# Tuning a nanobody against a rhodanese domain-containing protein

The target was a rhodanese domain-containing protein from Streptosporangiales, possibly just one domain of it: MTPGQARAVAEEFFNGVRPLTQALEVVVYGFKDGYVAWGREPGPEDPFTPPDIAGSGCIVIDGATGAIAIRPLLSPETVAAQWPG

The starting nanobody, numbered sequentially rather than by an antibody scheme: QVQLQESGGGLVQPGGSLRLSCAASGSISYIFGTGWYRQAPGKQREQVATIFSVGITVYADSVKGRFTISRDNAKNTVYLQMNSLKPEDTAVYYCNALDLKGPFDYSESWGQGTQVTVSS

Predicted complex (target, then binder):
């Protein structure tokens, strides 16, 4: 799976059922075995909104299989390091 | 709750072809992805092919060029066309689907499996 394919999959996961005016900014982090993706509210800067760790989560897309797993919203480095666990 | 039913398995000679079907029914919200997996006796279940709602497909290396996954949205059905079958393709084939009901509200469903046997 290419990074462009992973972005397209992640965009559909987070935004496929949302109105375009309420679309989240999808962030994709590549690692050895796949991709970590999460959504955040769009904006040039978010001065006082912490990362939404509760209630939102992130997804991991397995680069070899395309499998999707929901994980807690942690740093992408931490999520990737725990994969596939 | 999405319910999945596989069909199309059977006994085939090496080099033959089969087409598996995975029909989705029940309480469907938004099927984000559908995949085929297989498990041979004494082995772990492995991914074979996946198709996402956006049309992106992912294949296991062992089946690339021989198997094709496709989707018919009007019938809520995903197909696995299996060509150039080999004895090592012998397994129970399962489909699964990821149904997305809302933000982080999703369910994974599995079919009961269909046997594929490739033997002389």
């Amino acid at each position: 799976m290419t990074p462009g394919q992973a972005r397209a999959v992640a965009e559909e996961f987070f935004n496929g059922v949302r109105p375009l005016t309420q679309a989240l900014e999808v962030v994709v982090y590549g690692f050895k075995d796949g991709y970590v993706a999460w959504g955040r509210e769009p904006g040039p800067e978010d001065p006082f909104t912490p990362p939404d760790i509760a209630g939102s989560g992130c997804i991991v897309i397995d680069g070899a299989t395309g499998a999707i797993a929901i994980r807690p919203l942690l740093s992408p480095e931490t999520v990737a390091a725990q994969w596939p666990g | 709750q999405v319910q999945l039913q596989e069909s199309g398995g059977g006994l085939v000679q090496p080099g033959g072809s089969l087409r598996l079907s995975c029909a989705a029914s029940g309480s469907i919200s938004y099927i984000f992805g559908t995949g085929w997996y297989r498990q041979a006796p004494g082995k772990q279940r492995e991914q074979v092919a996946t198709i996402f709602s956006v049309g992106i497909t992912v294949y296991a290396d062992s089946v690339k060029g021989r198997f094709t996954i496709s989707r018919d949205n009007a019938k809520n059905t995903v197909y696995l066309q299996m060509n150039s079958l080999k004895p090592e393709d012998t397994a129970v084939y399962y489909c699964n689907a990821l149904d997305l009901k809302g933000p982080f509200d999703y369910s994974e469903s599995w079919g009961q499996g269909t046997q594929v046997t490739v033997s002389s």

Every structure and binding outcome described here was computed, not measured.

## CDR3 at target Ile70, CDR2 at the target helix

The first candidate carried Y106R in CDR3, and its predicted affinity turned out lower. The binder's Tyr106 had rested against Ile70, on a strand of the target, and arginine reached the same residue. A charged, flexible side chain was probably a poorer partner for that nonpolar surface. The starting design remained the parent sequence, the one on which further mutations were made.

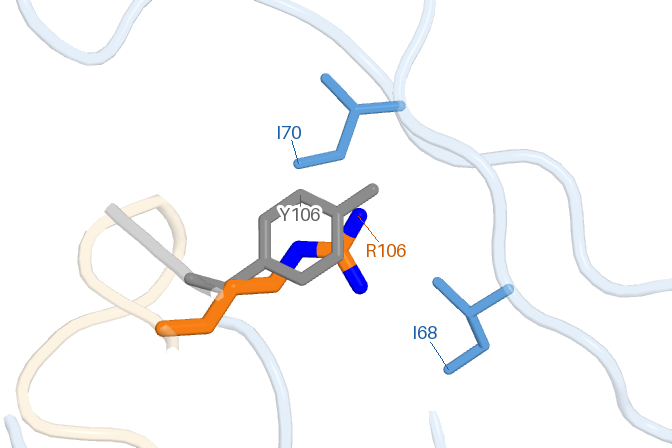
Y106R beside target Ile68 and Ile70, with the old side chain in gray, the new one in orange and target residues in blue. The close-ups each come from a single predicted structure, whose polar contacts are dashed; the text counts only contacts that most of the models share.

For I56R in CDR2, the predicted effect on binding was strongly unfavorable. Ile56 had lain against Gln5 and Val9 on a target helix, but with arginine there the nanobody could not be placed reliably. That left no new contacts to inspect, though a long, charged side chain may simply not have fitted against the helix. The mutation was dropped.

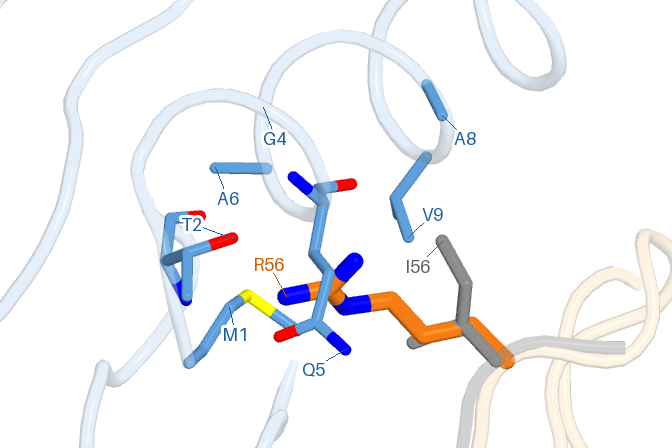
I56R laid onto the earlier design's pose, near target Met1, Gln5, Ala8 and Val9.

The effect of I56V on modelled binding, judged against the parent sequence, was an improvement. Valine, one carbon smaller than isoleucine, kept the contacts with target Gln5 and Val9. Meanwhile the binder's Val54 gained target Ala8 and Val9, and its Pro103 met target Phe14. A compact side chain may have let CDR2 settle closer to the helix, which would also fit the result with arginine. I56V became part of the parent sequence.

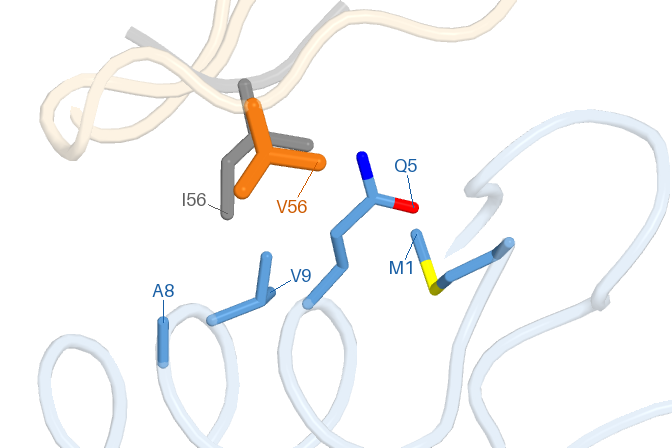
I56V with target Met1, Gln5, Ala8 and Val9.

## CDR3 and CDR1 around target Val17 and Phe13

Following K101I in CDR3, the nanobody was expected to bind about as tightly as the parent sequence. Lys101 had only grazed target Val17, and isoleucine found no lasting partner. Elsewhere, binder Tyr30, Leu100 and Tyr106 picked up target Gly16, Val17 and Phe13, respectively, while binder Pro103 lost target Phe14. These shifts brought no clear benefit, and lysine stayed.

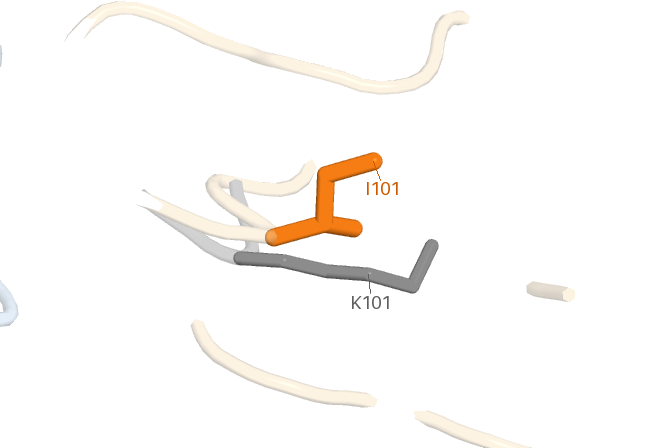
K101I, with no target residue close enough to be drawn.

Swapped into the parent sequence, F32V in CDR1 impaired predicted binding. The Phe32 ring had spanned Val9, Glu12 and Phe13 on the target helix and Ile68 on a target strand. Valine reached only Glu12. It was apparently too short to cover this largely hydrophobic patch, and a new contact between binder Tyr30 and target Gly16 did not make up the difference. Phe32 was kept.

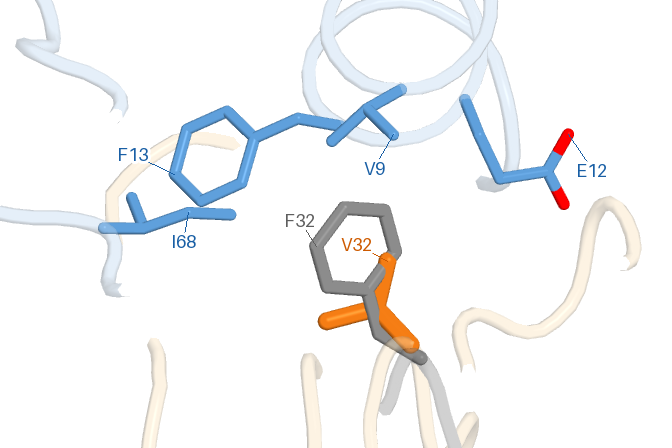
F32V among target Val9, Glu12, Phe13 and Ile68.

## Binder position 52, between helix and strand

Predicted affinity after F52Y in CDR2 came out lower. Phe52 had nestled against target Val9, Gly66 and Ile68. Tyrosine still touched Val9 and Ile68, but traded the packing at Gly66 for a hydrogen bond to its backbone. A hydroxyl must shed water to enter an interface, and here the new bond may not have repaid that cost. The parent sequence was left as it was.

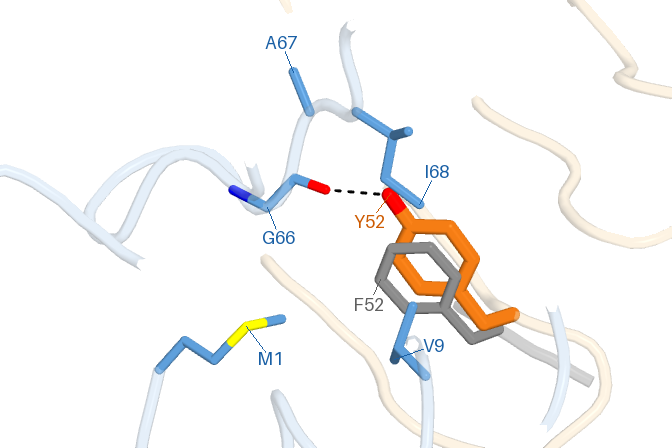
F52Y with target Met1, Val9, Gly66, Ala67 and Ile68.

At the same position, F52I registered as unfavorable for computed binding. Isoleucine held on to target Val9 but lost Gly66 and Ile68, although binder Pro103 gained target Phe13. Hydrophobic character alone did not seem sufficient. Taken together with tyrosine, this suggested a site suited to the reach of a ring without a polar tip, and phenylalanine stayed.

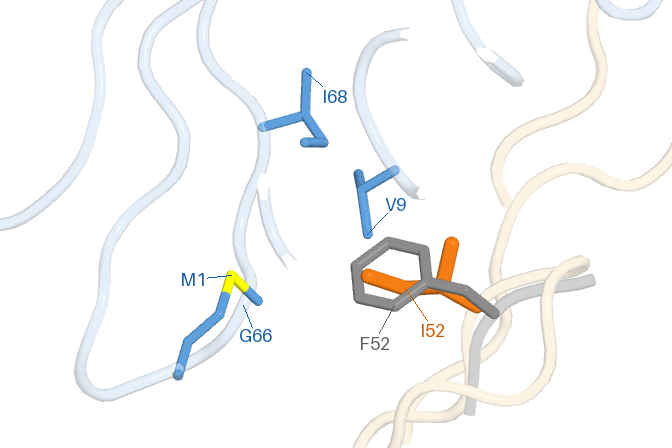
F52I with target Met1, Val9, Gly66 and Ile68.

The combined effect of Y30H/F52Y/G102S, one mutation in each CDR, was a reduction in predicted binding relative to the parent sequence. His30 preserved the hydrogen bond to target Glu12 and the contact with Val17, but lost tyrosine's packing against Glu12. Tyr52 again bonded to the backbone of target Gly66, and Ser102, like glycine, merely brushed target Val17. Binder Ser53 gained a hydrogen bond to target Glu12, and binder Pro103 reached target Phe13. F52Y was a plausible cause, having hurt on its own, but the others could have contributed. None was retained.

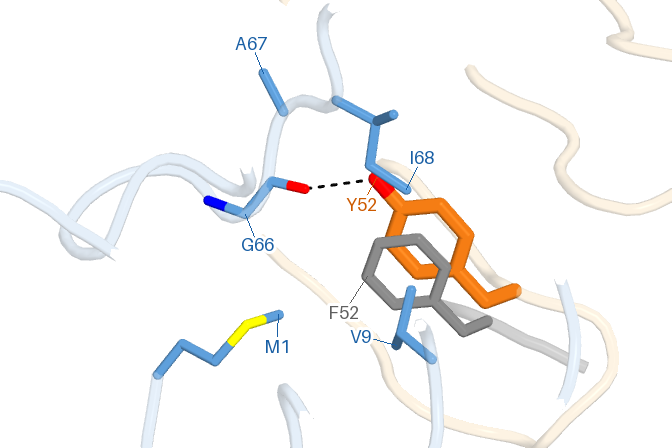
The F52Y mutation of this candidate, beside target Met1, Val9, Gly66, Ala67 and Ile68.

With F52W/L100Y/F104G, spread over CDR2 and CDR3, the nanobody was predicted to bind far less tightly. In the parent sequence, Phe52 had bridged target Val9, Gly66 and Ile68, Leu100 had leaned on target Phe13, and Phe104 had covered target Phe13, Phe14, Gly57, Cys58 and Ile70. The candidate gave no trustworthy bound arrangement and was discarded. Enlarging two side chains while deleting a broadly engaged ring could have caused both crowding and a cavity, but no single mutation could be blamed.

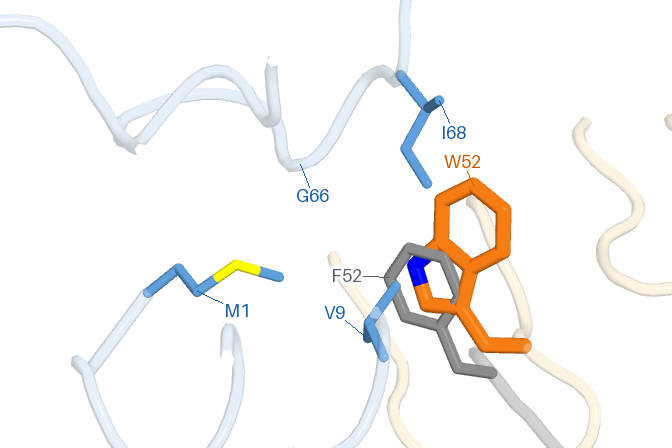
The F52W mutation of this candidate, near target Met1, Val9, Gly66 and Ile68.

## The loops facing target Glu12, Phe13 and Phe14

Introduced into the parent sequence, S53D in CDR2 weakened modelled binding. Ser53 had made only glancing contact with target Glu12, and aspartate put a negative charge close to that already negative side chain. Repulsion between the carboxylates was the likely explanation, and the mutation was set aside.

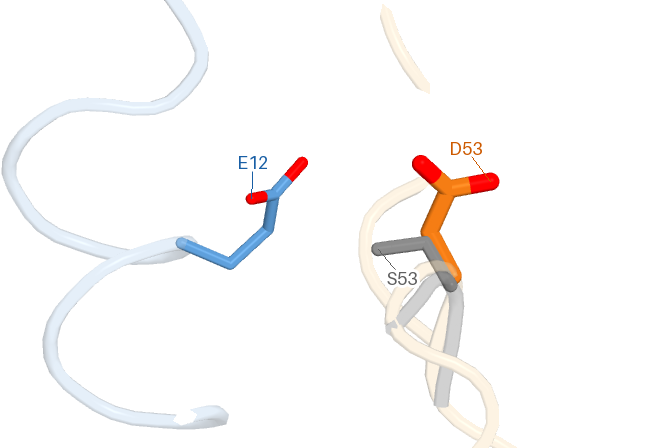
S53D next to target Glu12.

Computed affinity following G102S alone turned out essentially unchanged. Both glycine and serine at this CDR3 position only skimmed target Val17, and the contact gained between binder Pro103 and target Phe13 made no evident difference. This made G102S an unlikely cause of the earlier decline with Y30H/F52Y/G102S. The parent sequence kept its glycine.

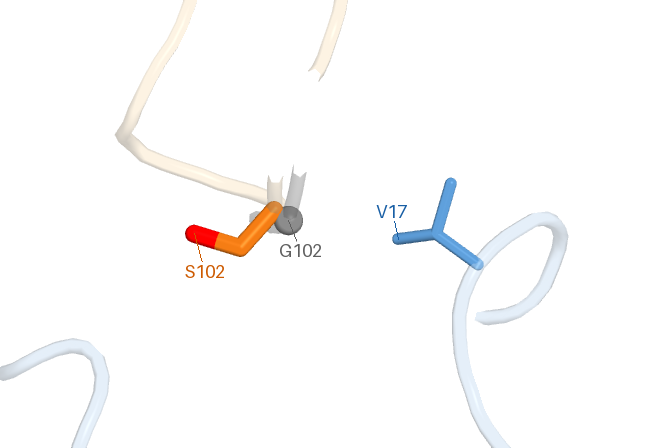
G102S next to target Val17.

Back in CDR1, F32H had next to no effect on predicted binding. Histidine still lay against target Glu12 and Phe13. It gave up phenylalanine's packing with target Val9 and Ile68 but formed hydrogen bonds to the backbone of Val9 and Phe13. Binder Tyr30 also gained target Gly16, and binder Leu98 gained target Phe13. A flat, polar ring could apparently compensate for lost hydrophobic contact in a way that valine could not. With no clear gain, Phe32 stayed.

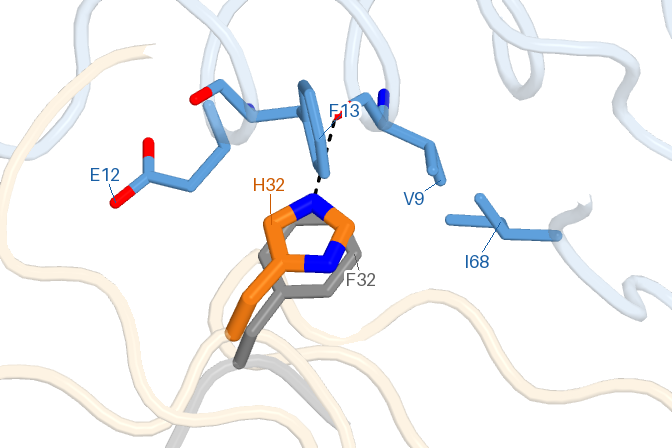
F32H among target Val9, Glu12, Phe13 and Ile68.

Judged against the parent sequence, S53D/L100I/F104Y brought a reduction in expected binding. Asp53 pressed against target Glu12, and both it and binder Val54 made backbone hydrogen bonds to that residue, but the like charges were again close. In CDR3, Ile100 kept target Phe13 and added Val17. Tyr104 lost target Phe13 and Ile70, gained Ser56 and Ile59, and hydrogen-bonded to the target backbone at Gly39 and Gly57. The repulsion suspected for S53D alone may have outweighed these new bonds, although the CDR3 mutations were never tested separately. All three were dropped.

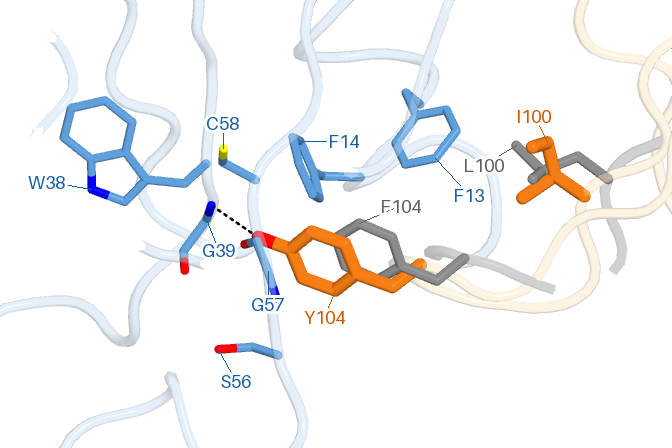
F104Y and L100I with target Phe13, Phe14, Trp38, Gly39, Ser56, Gly57 and Cys58.

Following G33L/S53R/P103F, which touched every CDR, the nanobody was predicted to bind more tightly. Gly33 had lacked a steady partner, and leucine just reached target Ile68. Arg53, like serine, made only marginal contact with target Glu12, though it offered the opposite charge. Phe103 kept proline's contact with target Phe14 and exchanged Arg18 for the nonpolar Leu24. Binder Tyr30 and Phe52 also gained target Gly16 and Met1, respectively. Better hydrophobic coverage and a complementary charge were both plausible contributors, but the credit belonged to the set, which entered the parent sequence together.

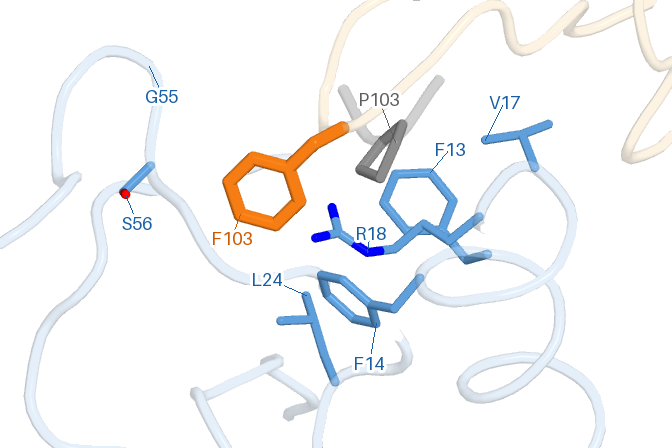
P103F with surrounding target residues, including Phe13, Phe14, Val17, Arg18 and Leu24.

## The flanks of the interface in CDR3 and CDR1

Swapped into this parent sequence, D105E did not appreciably alter predicted binding. Neither aspartate nor glutamate at this CDR3 position made a persistent contact with the target, so lengthening the side chain while keeping its charge presumably had little to act on. Asp105 was retained.

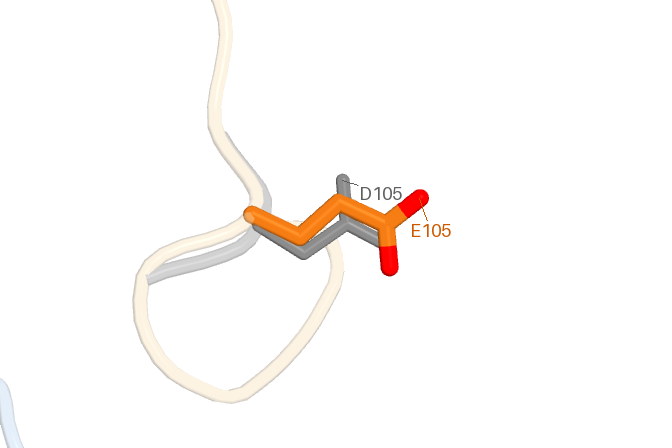
D105E, with no target residue near enough to be drawn.

Modelled affinity after Y106V in CDR3 turned out higher. Tyrosine had touched target Ile70, whereas valine met both Ile70 and Phe13. Binder Thr50 gained a hydrogen bond to the backbone of target Thr65 and binder Leu98 reached target Ile68, while binder Val58 lost target Gly66. A compact, nonpolar residue may have allowed the surfaces to seat more snugly, consistent with the earlier setback from long, charged arginine. Y106V was carried forward.

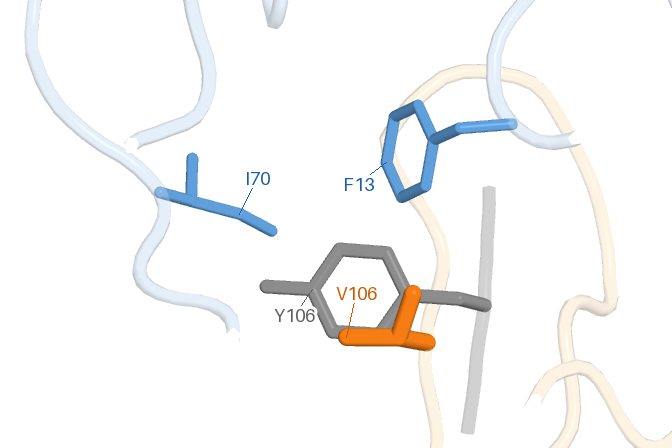
Y106V with target Phe13 and Ile70.

For Y30I in CDR1, the predicted effect on binding was roughly neutral. Tyr30 had lain across target Glu12, Gly16 and Val17, hydrogen-bonding to Glu12 and the Gly16 backbone, and isoleucine scarcely reached any of them. However, binder Arg53 now settled against target Glu12 in a salt bridge, and binder Leu100 picked up target Val17. These contacts may have made up for the missing tyrosine. The mutation was not adopted.

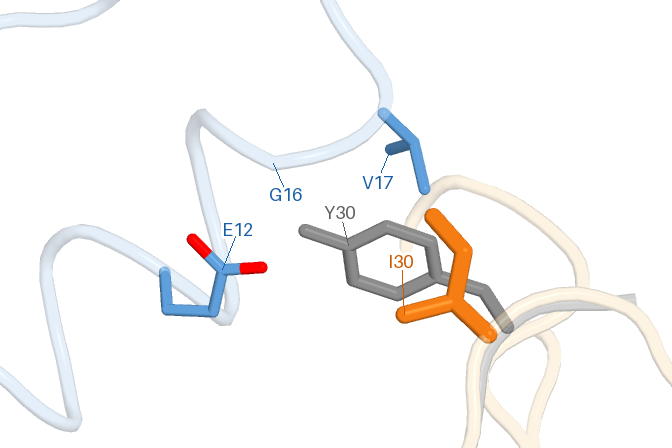
Y30I with target Glu12, Gly16 and Val17.

## The interface as a whole

The best design overall carried G33L/S53R/I56V/P103F/Y106V and was predicted to bind far better than the starting nanobody, with a confidently modelled interface.

Its sequence was: QVQLQESGGGLVQPGGSLRLSCAASGSISYIFLTGWYRQAPGKQREQVATIFRVGVTVYADSVKGRFTISRDNAKNTVYLQMNSLKPEDTAVYYCNALDLKGFFDVSESWGQGTQVTVSS

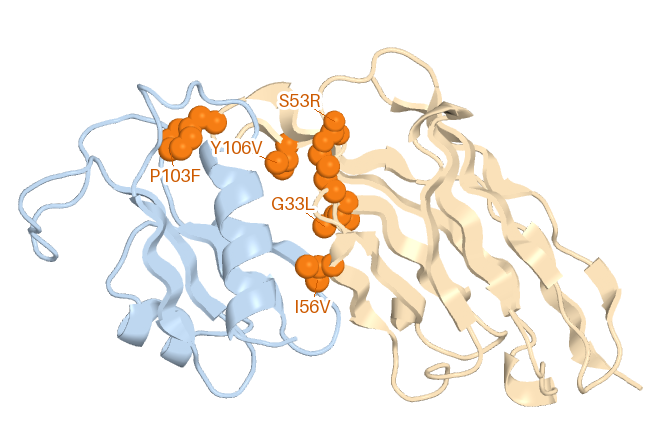
The final complex, with the target in pale blue, the binder in pale orange and side chains that differ from the start as orange spheres.

The predictions favored a binder that covered the hydrophobic surface formed by target Val9, Phe13, Phe14, Ile68 and Ile70, with rings at the center. Binder position 52 did best with phenylalanine, while position 32 accepted phenylalanine or histidine. In CDR3, Leu98, Leu100, Phe103 and Phe104 extended the nonpolar cover, although their individual contributions were not isolated. At binder positions 56 and 106, the predictions preferred small, nonpolar valine.

Polar contacts bordered this core. Binder Gln47 and Thr50 bonded to the backbone of target Thr65, and binder Tyr30 bonded to target Glu12 and Gly16, though it proved replaceable in a design carrying Arg53. That arginine, like Leu33, arrived as part of a favorable set. The mutations tried singly at binder positions 101, 102 and 105 mattered little.

The predictions argued against arginine at binder positions 56 or 106, a negative charge at 53 beside target Glu12, and short branched side chains in place of the rings at 32 and 52. They also disfavored tyrosine at 52, where a well-fitted nonpolar ring appeared to be worth more than an added hydrogen bond.